Biochemist: The target is a polyhydroxyalkanoic acid system family protein from Candidatus Accumulibacter.

Target sequence: MSEIIIRRRHDKSLAEARTAAEHMAGELQEEFGLDYAWDGNRMRFKRPGVTGELTLDEKEVSLSIRLGLLLFAVKPAIERAAHRYFDENFPV

Starting nanobody, numbered sequentially rather than by an antibody scheme: QVQLVESGGGSAQPGGSLRLSCAVSGSTSSIVSFGWFRQAPGKQRELVARILRRGGLPNYADSVKGRFTISRDNGWNTVYLQSNSLKPEDSAVYYCNVRVRLDGGLGANDYWGQGTQVTVSS

A model of the two together, with the target as the first chain:
């Protein structure tokens, strides 16, 4: 099981953070085919071979992505994209 | 291959407006998103605005929220940046970006235009 974990502090309101997270989720869906759904301040992602979760609170956003065995070779590309999306949507 | 040509740059007075355009040609079916970035001398290139091909709310830099608007035509052949209430700190070279999904469906590459200068006098 391979896992990608990214955590970042933010200074957005919770509503603004949710909007930024939704934009980031759209990018992940377009690039990797990850479907997503909100469950409170948590967002779950999935596709065959990939699951993930994004959580929000007033101070932090975190993303966890788990990759199945068949997607091991593409882990570096997914990780680079996730960091890029974080930098664009949750800039310091 | 995707080709990008920016236009609409130039000089403006503070408080003025410019409309930047990016003509997109080539194989556009795999485009994921369109963006505008800018780079002032001695600074790193920064995101100004990004819109997803699938739709949804655009992402804007905090420094341009409420003043700049990213949009596109129906065919996704042209992406625009309407830049209102311009300030001297908006002076930079503005670059059009498209993000294109890789063959095989996992990952994307960025493509960039040549840039267009925006200069806001003090």
């Amino acid at each position: 099981m391979s896992e990608i974990i990214i955590r970042r502090r933010h200074d957005k309101s919770l509503a603004e953070a949710r909007t930024a997270a939704e934009h980031m989720a759209g990018e992940l869906q377009e690039e990797f085919g990850l479907d997503y759904a909100w469950d409170g301040n948590r967002m779950r992602f999935k596709r065959p071979g990939v699951t993930g979760e994004l959580t929000l609170d007033e101070k932090e956003v975190s993303l966890s992505i788990r990759l199945g065995l068949l997607l091991f070779a593409v882990k570096p590309a997914i990780e680079r994209a996730a960091h890029r999306y974080f930098d664009e949507n949750f800039p310091v | 291959q995707v080709q990008l040509v920016e236009s609409g740059g130039g000089s403006a007075q503070p408080g003025g407006s410019l409309r930047l355009s990016c003509a997109v040609s080539g194989s556009t079916s795999s485009i994921v998103s369109f963006g505008w970035f800018r780079q002032a001398p001695g600074k790193q290139r920064e995101l100004v605005a990004r819109i997803l091909r699938r739709g949804g709310l655009p992402n804007y830099a905090d420094s341009v929220k409420g003043r700049f608007t990213i949009s596109r035509d129906n065919g996704w052949n042209t992406v625009y940046l309407q830049s209102n209430s311009l300030k001297p700190e908006d002076s930079a070279v503005y670059y059009c970006n498209v993000r294109v999904r890789l063959d095989g469906g996992l990952g994307a590459n960025d493509y960039w235009g040549q840039g267009t200068q925006v200069t806001v006098s003090s």

Structural biologist: Every structure and outcome here is computed, and none has been confirmed by experiment.

Biochemist: The first candidate changes the binder's aspartate 110 to glutamate, in CDR3. What happens?

Structural biologist: Asp110 only grazes the target's Arg84. The change is predicted to be helpful, so this becomes the parent, the design that further changes build on. Glu110 lies near the target's like-charged Glu88, and binder Ala108 loses a backbone hydrogen bond to target Glu31, though binder Asn59 gains packing against target Asn89. These contacts don't readily explain the gain.

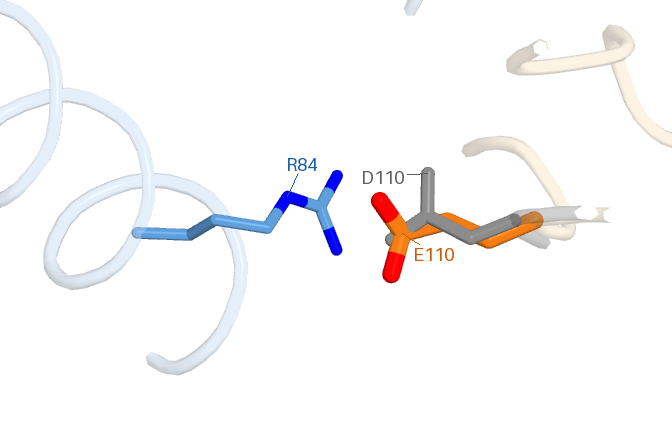
Aspartate 110 to glutamate near target Arg84, with the old side chain gray, the new one orange and target residues blue. Each close-up shows one of several predicted models, with close polar atoms joined by dashes; the text goes by what most predictions agree on, which may be fewer bonds.

Biochemist: What about serine 30 to asparagine with arginine 101 to glutamine?

Structural biologist: Ser30 in CDR1 has no lasting contact, while Arg101 in CDR3 makes a salt bridge to target Glu30 and hydrogen-bonds to its backbone. This candidate is much less likely to bind, by the model, and is dropped. It cannot be placed reliably on the target. Losing the charge pair is a plausible cause, but the changes aren't separated.

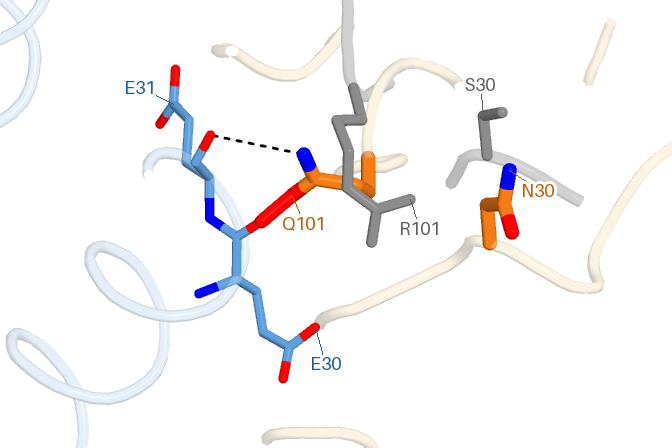
Arginine 101 to glutamine and serine 30 to asparagine, with target Glu30 and Glu31.

Biochemist: And valine 32 to isoleucine, in CDR1?

Structural biologist: Val32 rests against target Glu30. The change is predicted to be harmless but no improvement, so the parent stays. The extra carbon reaches target Glu31, and binder Ala108 regains its backbone bond to that residue, apparently without enough effect to matter.

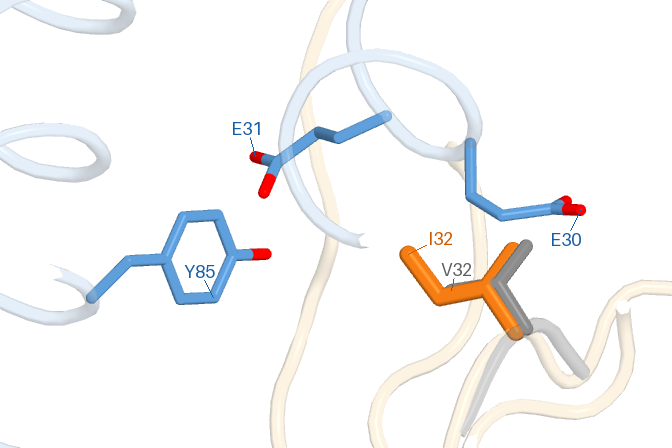
Valine 32 to isoleucine, with target Glu30, Glu31 and Tyr85.

Biochemist: How does proline 58 to threonine fare alongside arginine 101 to glutamine?

Structural biologist: Pro58 in CDR2 just brushes target His23, and Arg101 holds target Glu30. The modelled interface deteriorates sharply, and neither change is kept. Thr58 remains marginal, while Gln101 keeps the bond to Glu30's backbone but loses the salt bridge. Several CDR2 contacts also shift. Both candidates with Gln101 fare badly, which suggests that the positive charge matters.

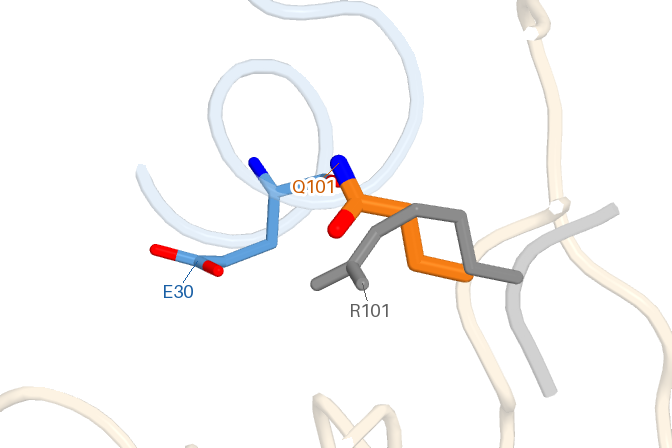
Arginine 101 to glutamine, with target Glu30.

Biochemist: Suppose we change arginine 101 to histidine and leucine 106 to aspartate?

Structural biologist: Arg101 pairs with target Glu30, and Leu106 in CDR3 lies against target Phe32 and Val74. The pair is predicted to destabilize the complex greatly and is discarded. No dependable binding arrangement emerges. Histidine is shorter and mostly neutral, and aspartate would bring charge to a hydrophobic patch, so either could be responsible.

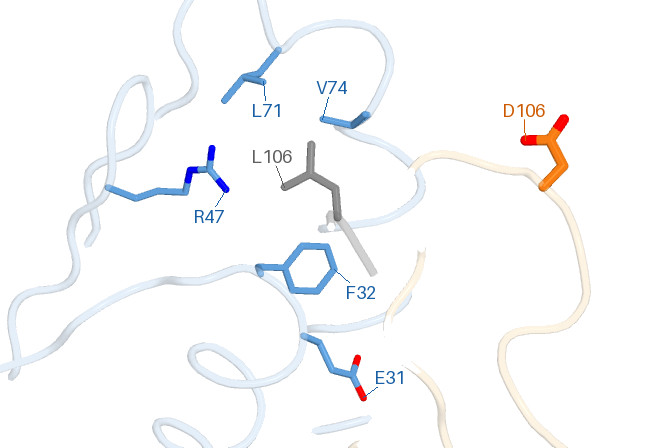
Leucine 106 to aspartate, overlaid on the parent's pose, with target residues including Phe32, Leu71 and Val74.

Biochemist: What if valine 32 to isoleucine is combined with proline 58 to threonine?

Structural biologist: Val32 contacts target Glu30, and Pro58 skims target His23. This candidate outperforms the parent in silico and replaces it. Ile32 spans target Glu30 and Glu31, while Thr58 lightly meets target Thr19 and His23. Binder Leu57 now settles against target Glu22 and His23, and binder Arg99 against target Tyr85. Since Ile32 alone makes no difference, Thr58 seems to contribute, perhaps by freeing the backbone from proline's constraint. That also points to Gln101 as the problem in its earlier pairing.

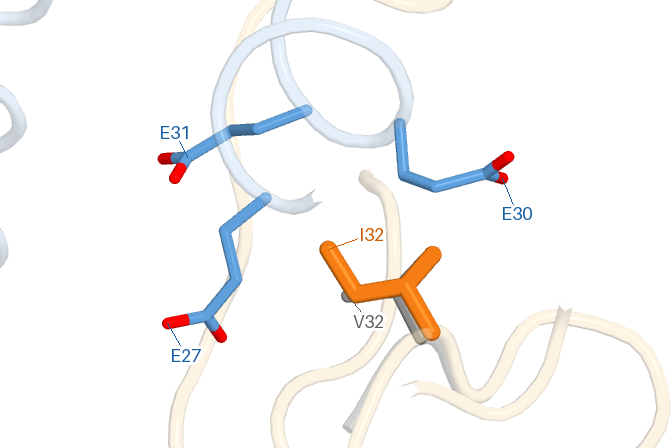
Valine 32 to isoleucine, with target Glu27, Glu30 and Glu31.

Biochemist: What does glycine 107 to asparagine do in CDR3?

Structural biologist: Gly107 shares a main-chain hydrogen bond with target Glu31. The change is predicted to be very harmful, so glycine stays. Asn107 hardly reaches Glu31, binder Leu106 leaves target Phe32, and binder Arg50 loses its salt bridge to target Glu27. The loop probably needs glycine's small size or flexibility to approach the helix so closely.

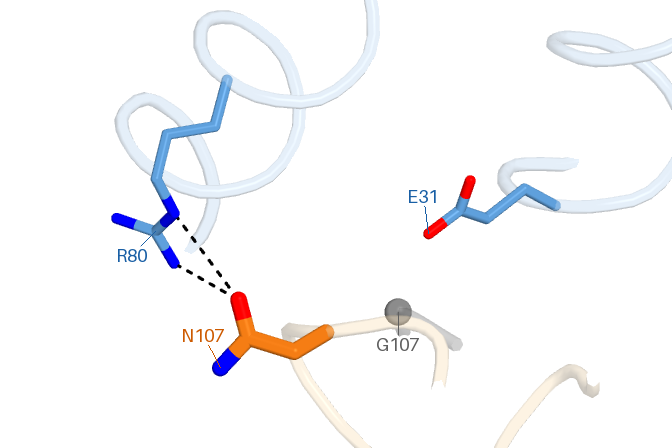
Glycine 107 to asparagine, with the parent overlaid on the new pose beside target Glu31 and Arg80.

Biochemist: And threonine 58 to histidine with asparagine 59 to tyrosine?

Structural biologist: Thr58 is peripheral, but Asn59 leans on target His23 and hydrogen-bonds to target Asn89 and the backbone of Glu88. The candidate underperforms in silico and is set aside. His58 stays peripheral. Tyr59 contacts target Ala20, His23 and Asn89 and keeps the backbone bond, but loses the bond to Asn89. Added bulk may be a poor trade for that polar contact, though His58 could share the blame.

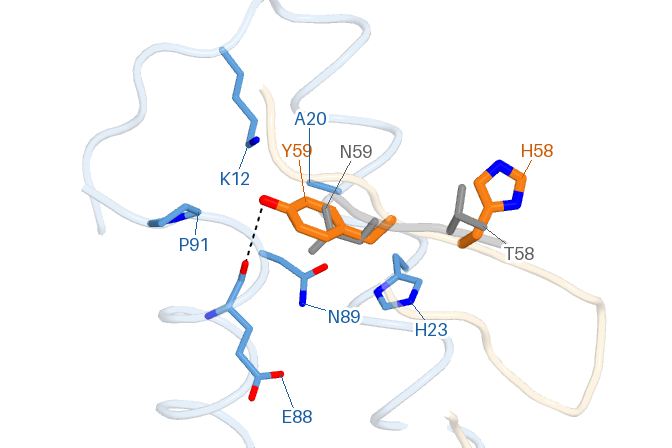
Asparagine 59 to tyrosine and threonine 58 to histidine, with target residues including Ala20, His23, Glu88 and Asn89.

Biochemist: How about leucine 52 to phenylalanine, in CDR2?

Structural biologist: Leu52 nestles against His23, Gly26 and Glu27 on the target helix. The modelled interface deteriorates markedly, so leucine is retained. Phe52 keeps His23 and Glu27 but misses Gly26, and binder Arg50 loses contacts, including its salt bridge to Glu27. The rigid ring probably fits poorly into the shallow space over the glycine and disturbs its neighbor.

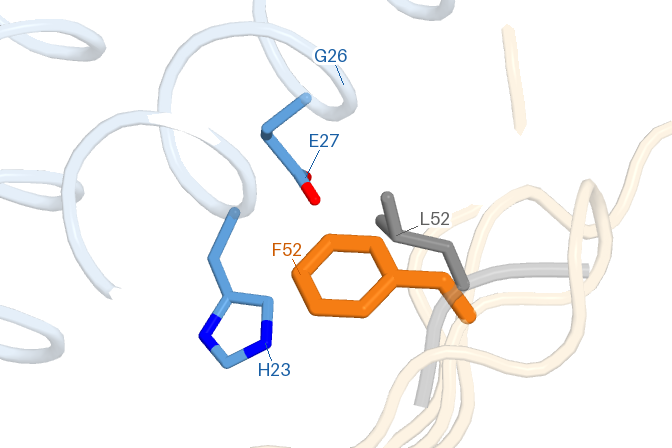
Leucine 52 to phenylalanine, with target His23, Gly26 and Glu27.

Biochemist: What comes of alanine 108 to serine?

Structural biologist: Ala108 in CDR3 touches target Glu31 and bonds to it through the binder's backbone. The candidate is about as likely to bind as the parent, by the model, and isn't adopted. Serine keeps both contacts and adds a hydrogen bond to Glu31, which may only repay the cost of taking its hydroxyl out of water.

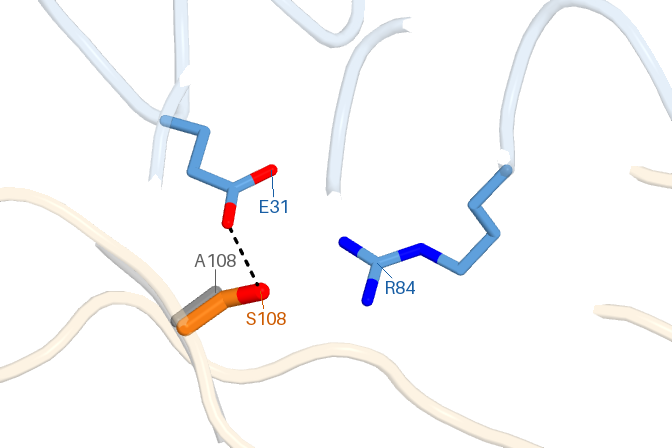
Alanine 108 to serine, with target Glu31 and Arg84.

Biochemist: And arginine 50 to tyrosine?

Structural biologist: Arg50 in CDR2 contacts target His23 and forms salt bridges with target Glu27 and Glu88. The change is predicted to destabilize the complex severely and is rejected. The binder sits differently, with Tyr50 against target Glu22 and His23 and bonded to Glu22's backbone. A neutral ring cannot replace the charge pairs, which likely help orient the nanobody.

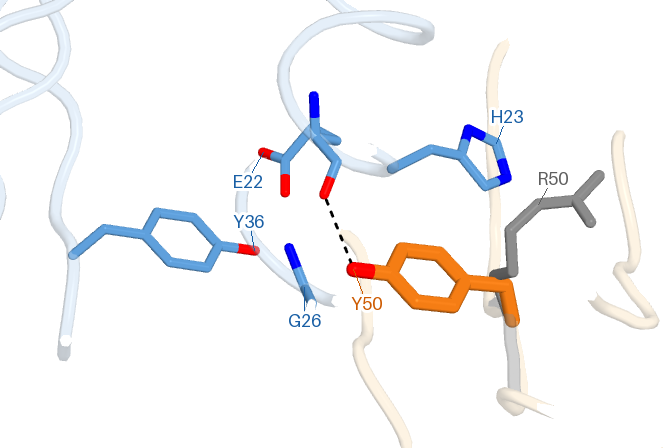
Arginine 50 to tyrosine, with the parent overlaid on the new pose beside target Glu22, His23, Gly26 and Tyr36.

Biochemist: What about leucine 52 to histidine plus leucine 57 to tryptophan?

Structural biologist: Both leucines lie along the target helix, Leu52 at His23, Gly26 and Glu27, and Leu57 at Glu22 and His23. The candidate underperforms badly in silico, leaving the parent in place. His52 hydrogen-bonds to target Glu27, Trp57 presses on His23 and Glu27, and binder Arg50 again loses its Glu27 bridge. The rings may crowd that arginine out, though their separate effects are unknown.

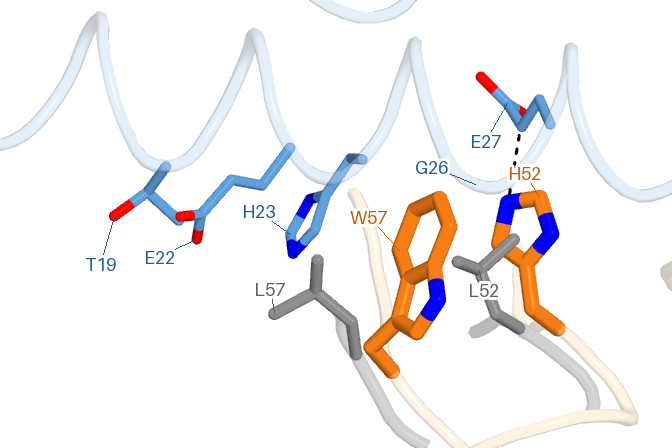
Leucine 57 to tryptophan and leucine 52 to histidine, with target residues including Glu22, His23, Gly26 and Glu27.

Biochemist: How do isoleucine 32 to leucine and arginine 54 to phenylalanine fare?

Structural biologist: Ile32 covers target Glu30 and Glu31, and Arg54 in CDR2 forms a salt bridge with Glu30. Together the changes are predicted to be very harmful, and neither is kept. The binder's placement is too uncertain to read contacts from. Phenylalanine may suit this acidic surface poorly, or leucine's different branching may spoil the fit.

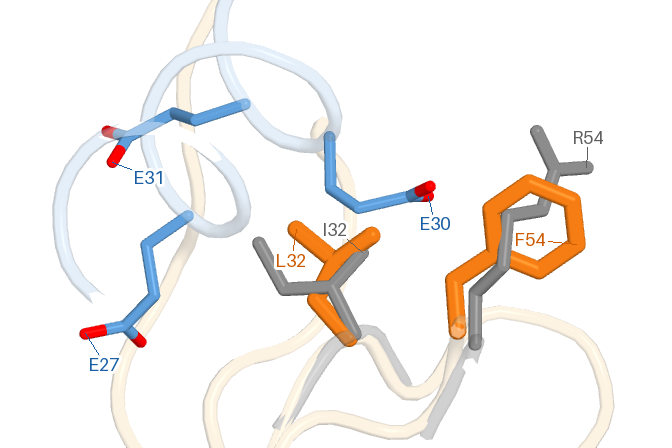
Isoleucine 32 to leucine and arginine 54 to phenylalanine, overlaid on the parent's pose, with target Glu27, Glu30 and Glu31.

Biochemist: And glycine 55 to threonine with leucine 57 to serine?

Structural biologist: Gly55 in CDR2 makes no consistent contact, while Leu57 rests on target Glu22 and His23. The modelled interface improves, making this the new parent. Thr55 stays clear of the target, and Ser57 hydrogen-bonds to His23. Binder Arg50 gives up His23 but keeps its salt bridges, and binder Glu110 no longer sits close to target Glu88. A small polar partner may suit His23, although Thr55 could also help by shaping the loop.

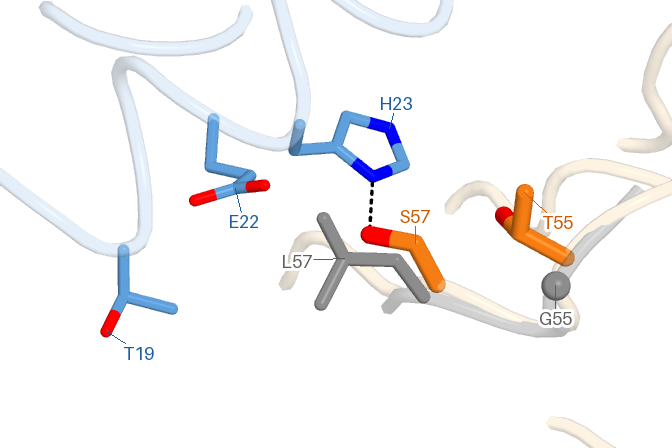
Leucine 57 to serine and glycine 55 to threonine, with target Thr19, Glu22 and His23.

Biochemist: What happens with isoleucine 32 to valine and serine 57 to leucine?

Structural biologist: Ile32 contacts target Glu30 and Glu31, and Ser57 bonds to target His23. This candidate is far less likely to bind, by the model, so the parent stands. Val32 no longer reaches Glu31, and Leu57 trades the hydrogen bond for packing against target Glu22 and His23. Thr55 is still present, so Ile32, Ser57 or both appear to matter here.

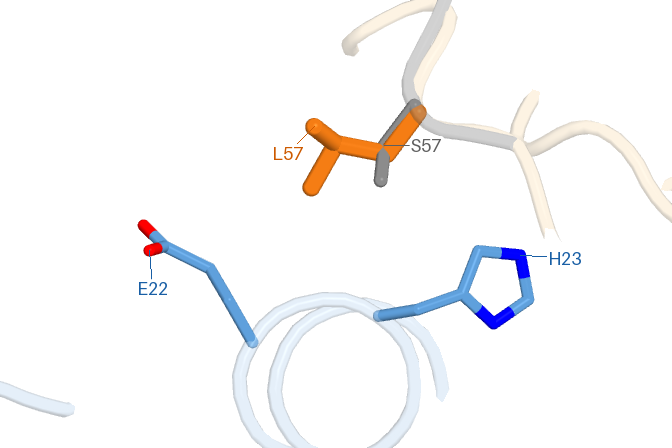
Serine 57 to leucine, with target Glu22 and His23.

Biochemist: Suppose we change arginine 50 to asparagine and serine 57 to arginine?

Structural biologist: Arg50 bridges target Glu27 and Glu88, and Ser57 engages target His23. The pair is predicted to destabilize the complex strongly and is dropped. Asn50 hydrogen-bonds to His23 and Glu27, while new salt bridges join Arg57 to target Glu22 and binder Glu110 to target Arg84. Charge pairs elsewhere seem not to replace those of Arg50, though losing Ser57 may also count.

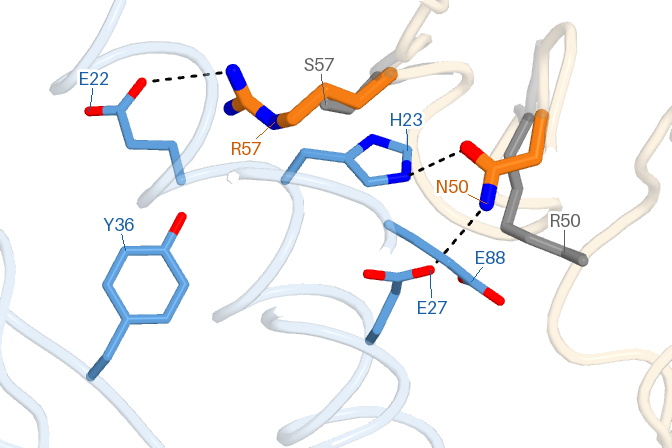
Arginine 50 to asparagine and serine 57 to arginine, with target residues including Glu22, His23, Glu27 and Glu88.

Biochemist: What about arginine 54 to lysine with glycine 104 to serine?

Structural biologist: Arg54 hydrogen-bonds to target Gln29 and pairs with target Glu30, while Gly104 in CDR3 has no stable contact. The changes are predicted to be harmless, but bring no gain and aren't carried forward. Lys54 merely rests against Glu30, Ser104 stays off the target, and binder Leu106 loses target Phe32. Arg54's specific bonds look dispensable, at least when a long, positive side chain remains.

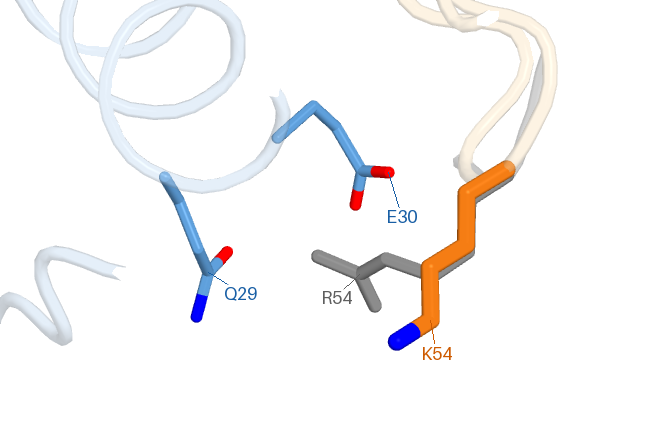
Arginine 54 to lysine, with target Gln29 and Glu30.

Biochemist: And glutamate 110 to tyrosine?

Structural biologist: Glu110 has only glancing contact with target Arg84. The candidate underperforms by a wide margin in silico, so glutamate stays. Tyr110 lies against Arg84 and hydrogen-bonds to it, while binder Arg99 loses its own packing there. The ring may intrude on Arg99, but the contacts don't fully explain so large a loss.

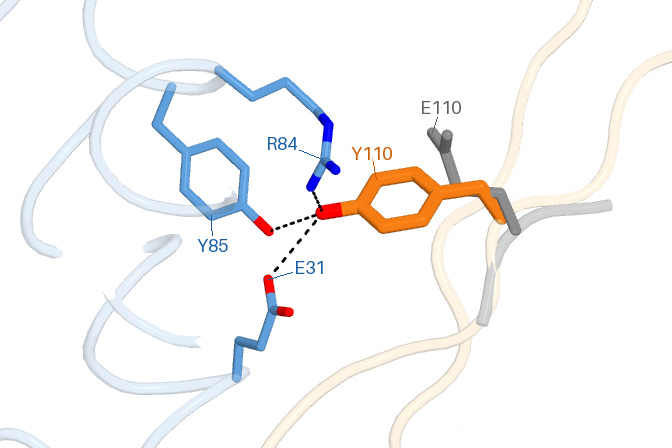
Glutamate 110 to tyrosine, with target Glu31, Arg84 and Tyr85.

Biochemist: Which design comes out best overall?

Structural biologist: The one carrying valine 32 to isoleucine, glycine 55 to threonine, leucine 57 to serine, proline 58 to threonine and aspartate 110 to glutamate. It is far more likely to bind than the starting nanobody, by the model, and its interface is predicted with confidence.

Final sequence: QVQLVESGGGSAQPGGSLRLSCAVSGSTSSIISFGWFRQAPGKQRELVARILRRTGSTNYADSVKGRFTISRDNGWNTVYLQSNSLKPEDSAVYYCNVRVRLDGGLGANEYWGQGTQVTVSS

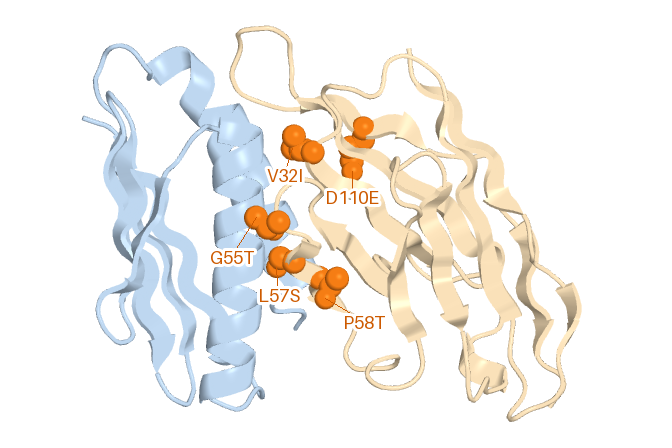
The whole final complex, with the target pale blue, the binder pale orange and side chains that differ from the start as orange spheres.

Biochemist: So what does this target want from a binder?

Structural biologist: The predictions favor well-placed positive charges against its acidic helices: binder Arg50 facing target Glu27 and Glu88, and binder Arg101 facing target Glu30. Binder Arg99 also bridges Glu27 and Glu88, though no candidate varies it, and position 54 accepts arginine or lysine.

Around those charges, they favor aliphatic side chains, with Leu52 over target Gly26, Ile32 across target Glu30 and Glu31, and probably Leu106 at target Phe32 and Val74. Small polar residues appear to suit the rest of CDR2, with Ser57 bonding to target His23, Asn59 to target Asn89, and threonine between them. In CDR3 they favor Gly107 for its close backbone approach, and glutamate at 110.

They argue against neutralizing binder Arg50 or Arg101, enlarging Gly107, or putting aromatic rings at 50, 52 or 110. In these models, an extra hydrogen bond or salt bridge is no reason to accept a change that disturbs the central charge pairs.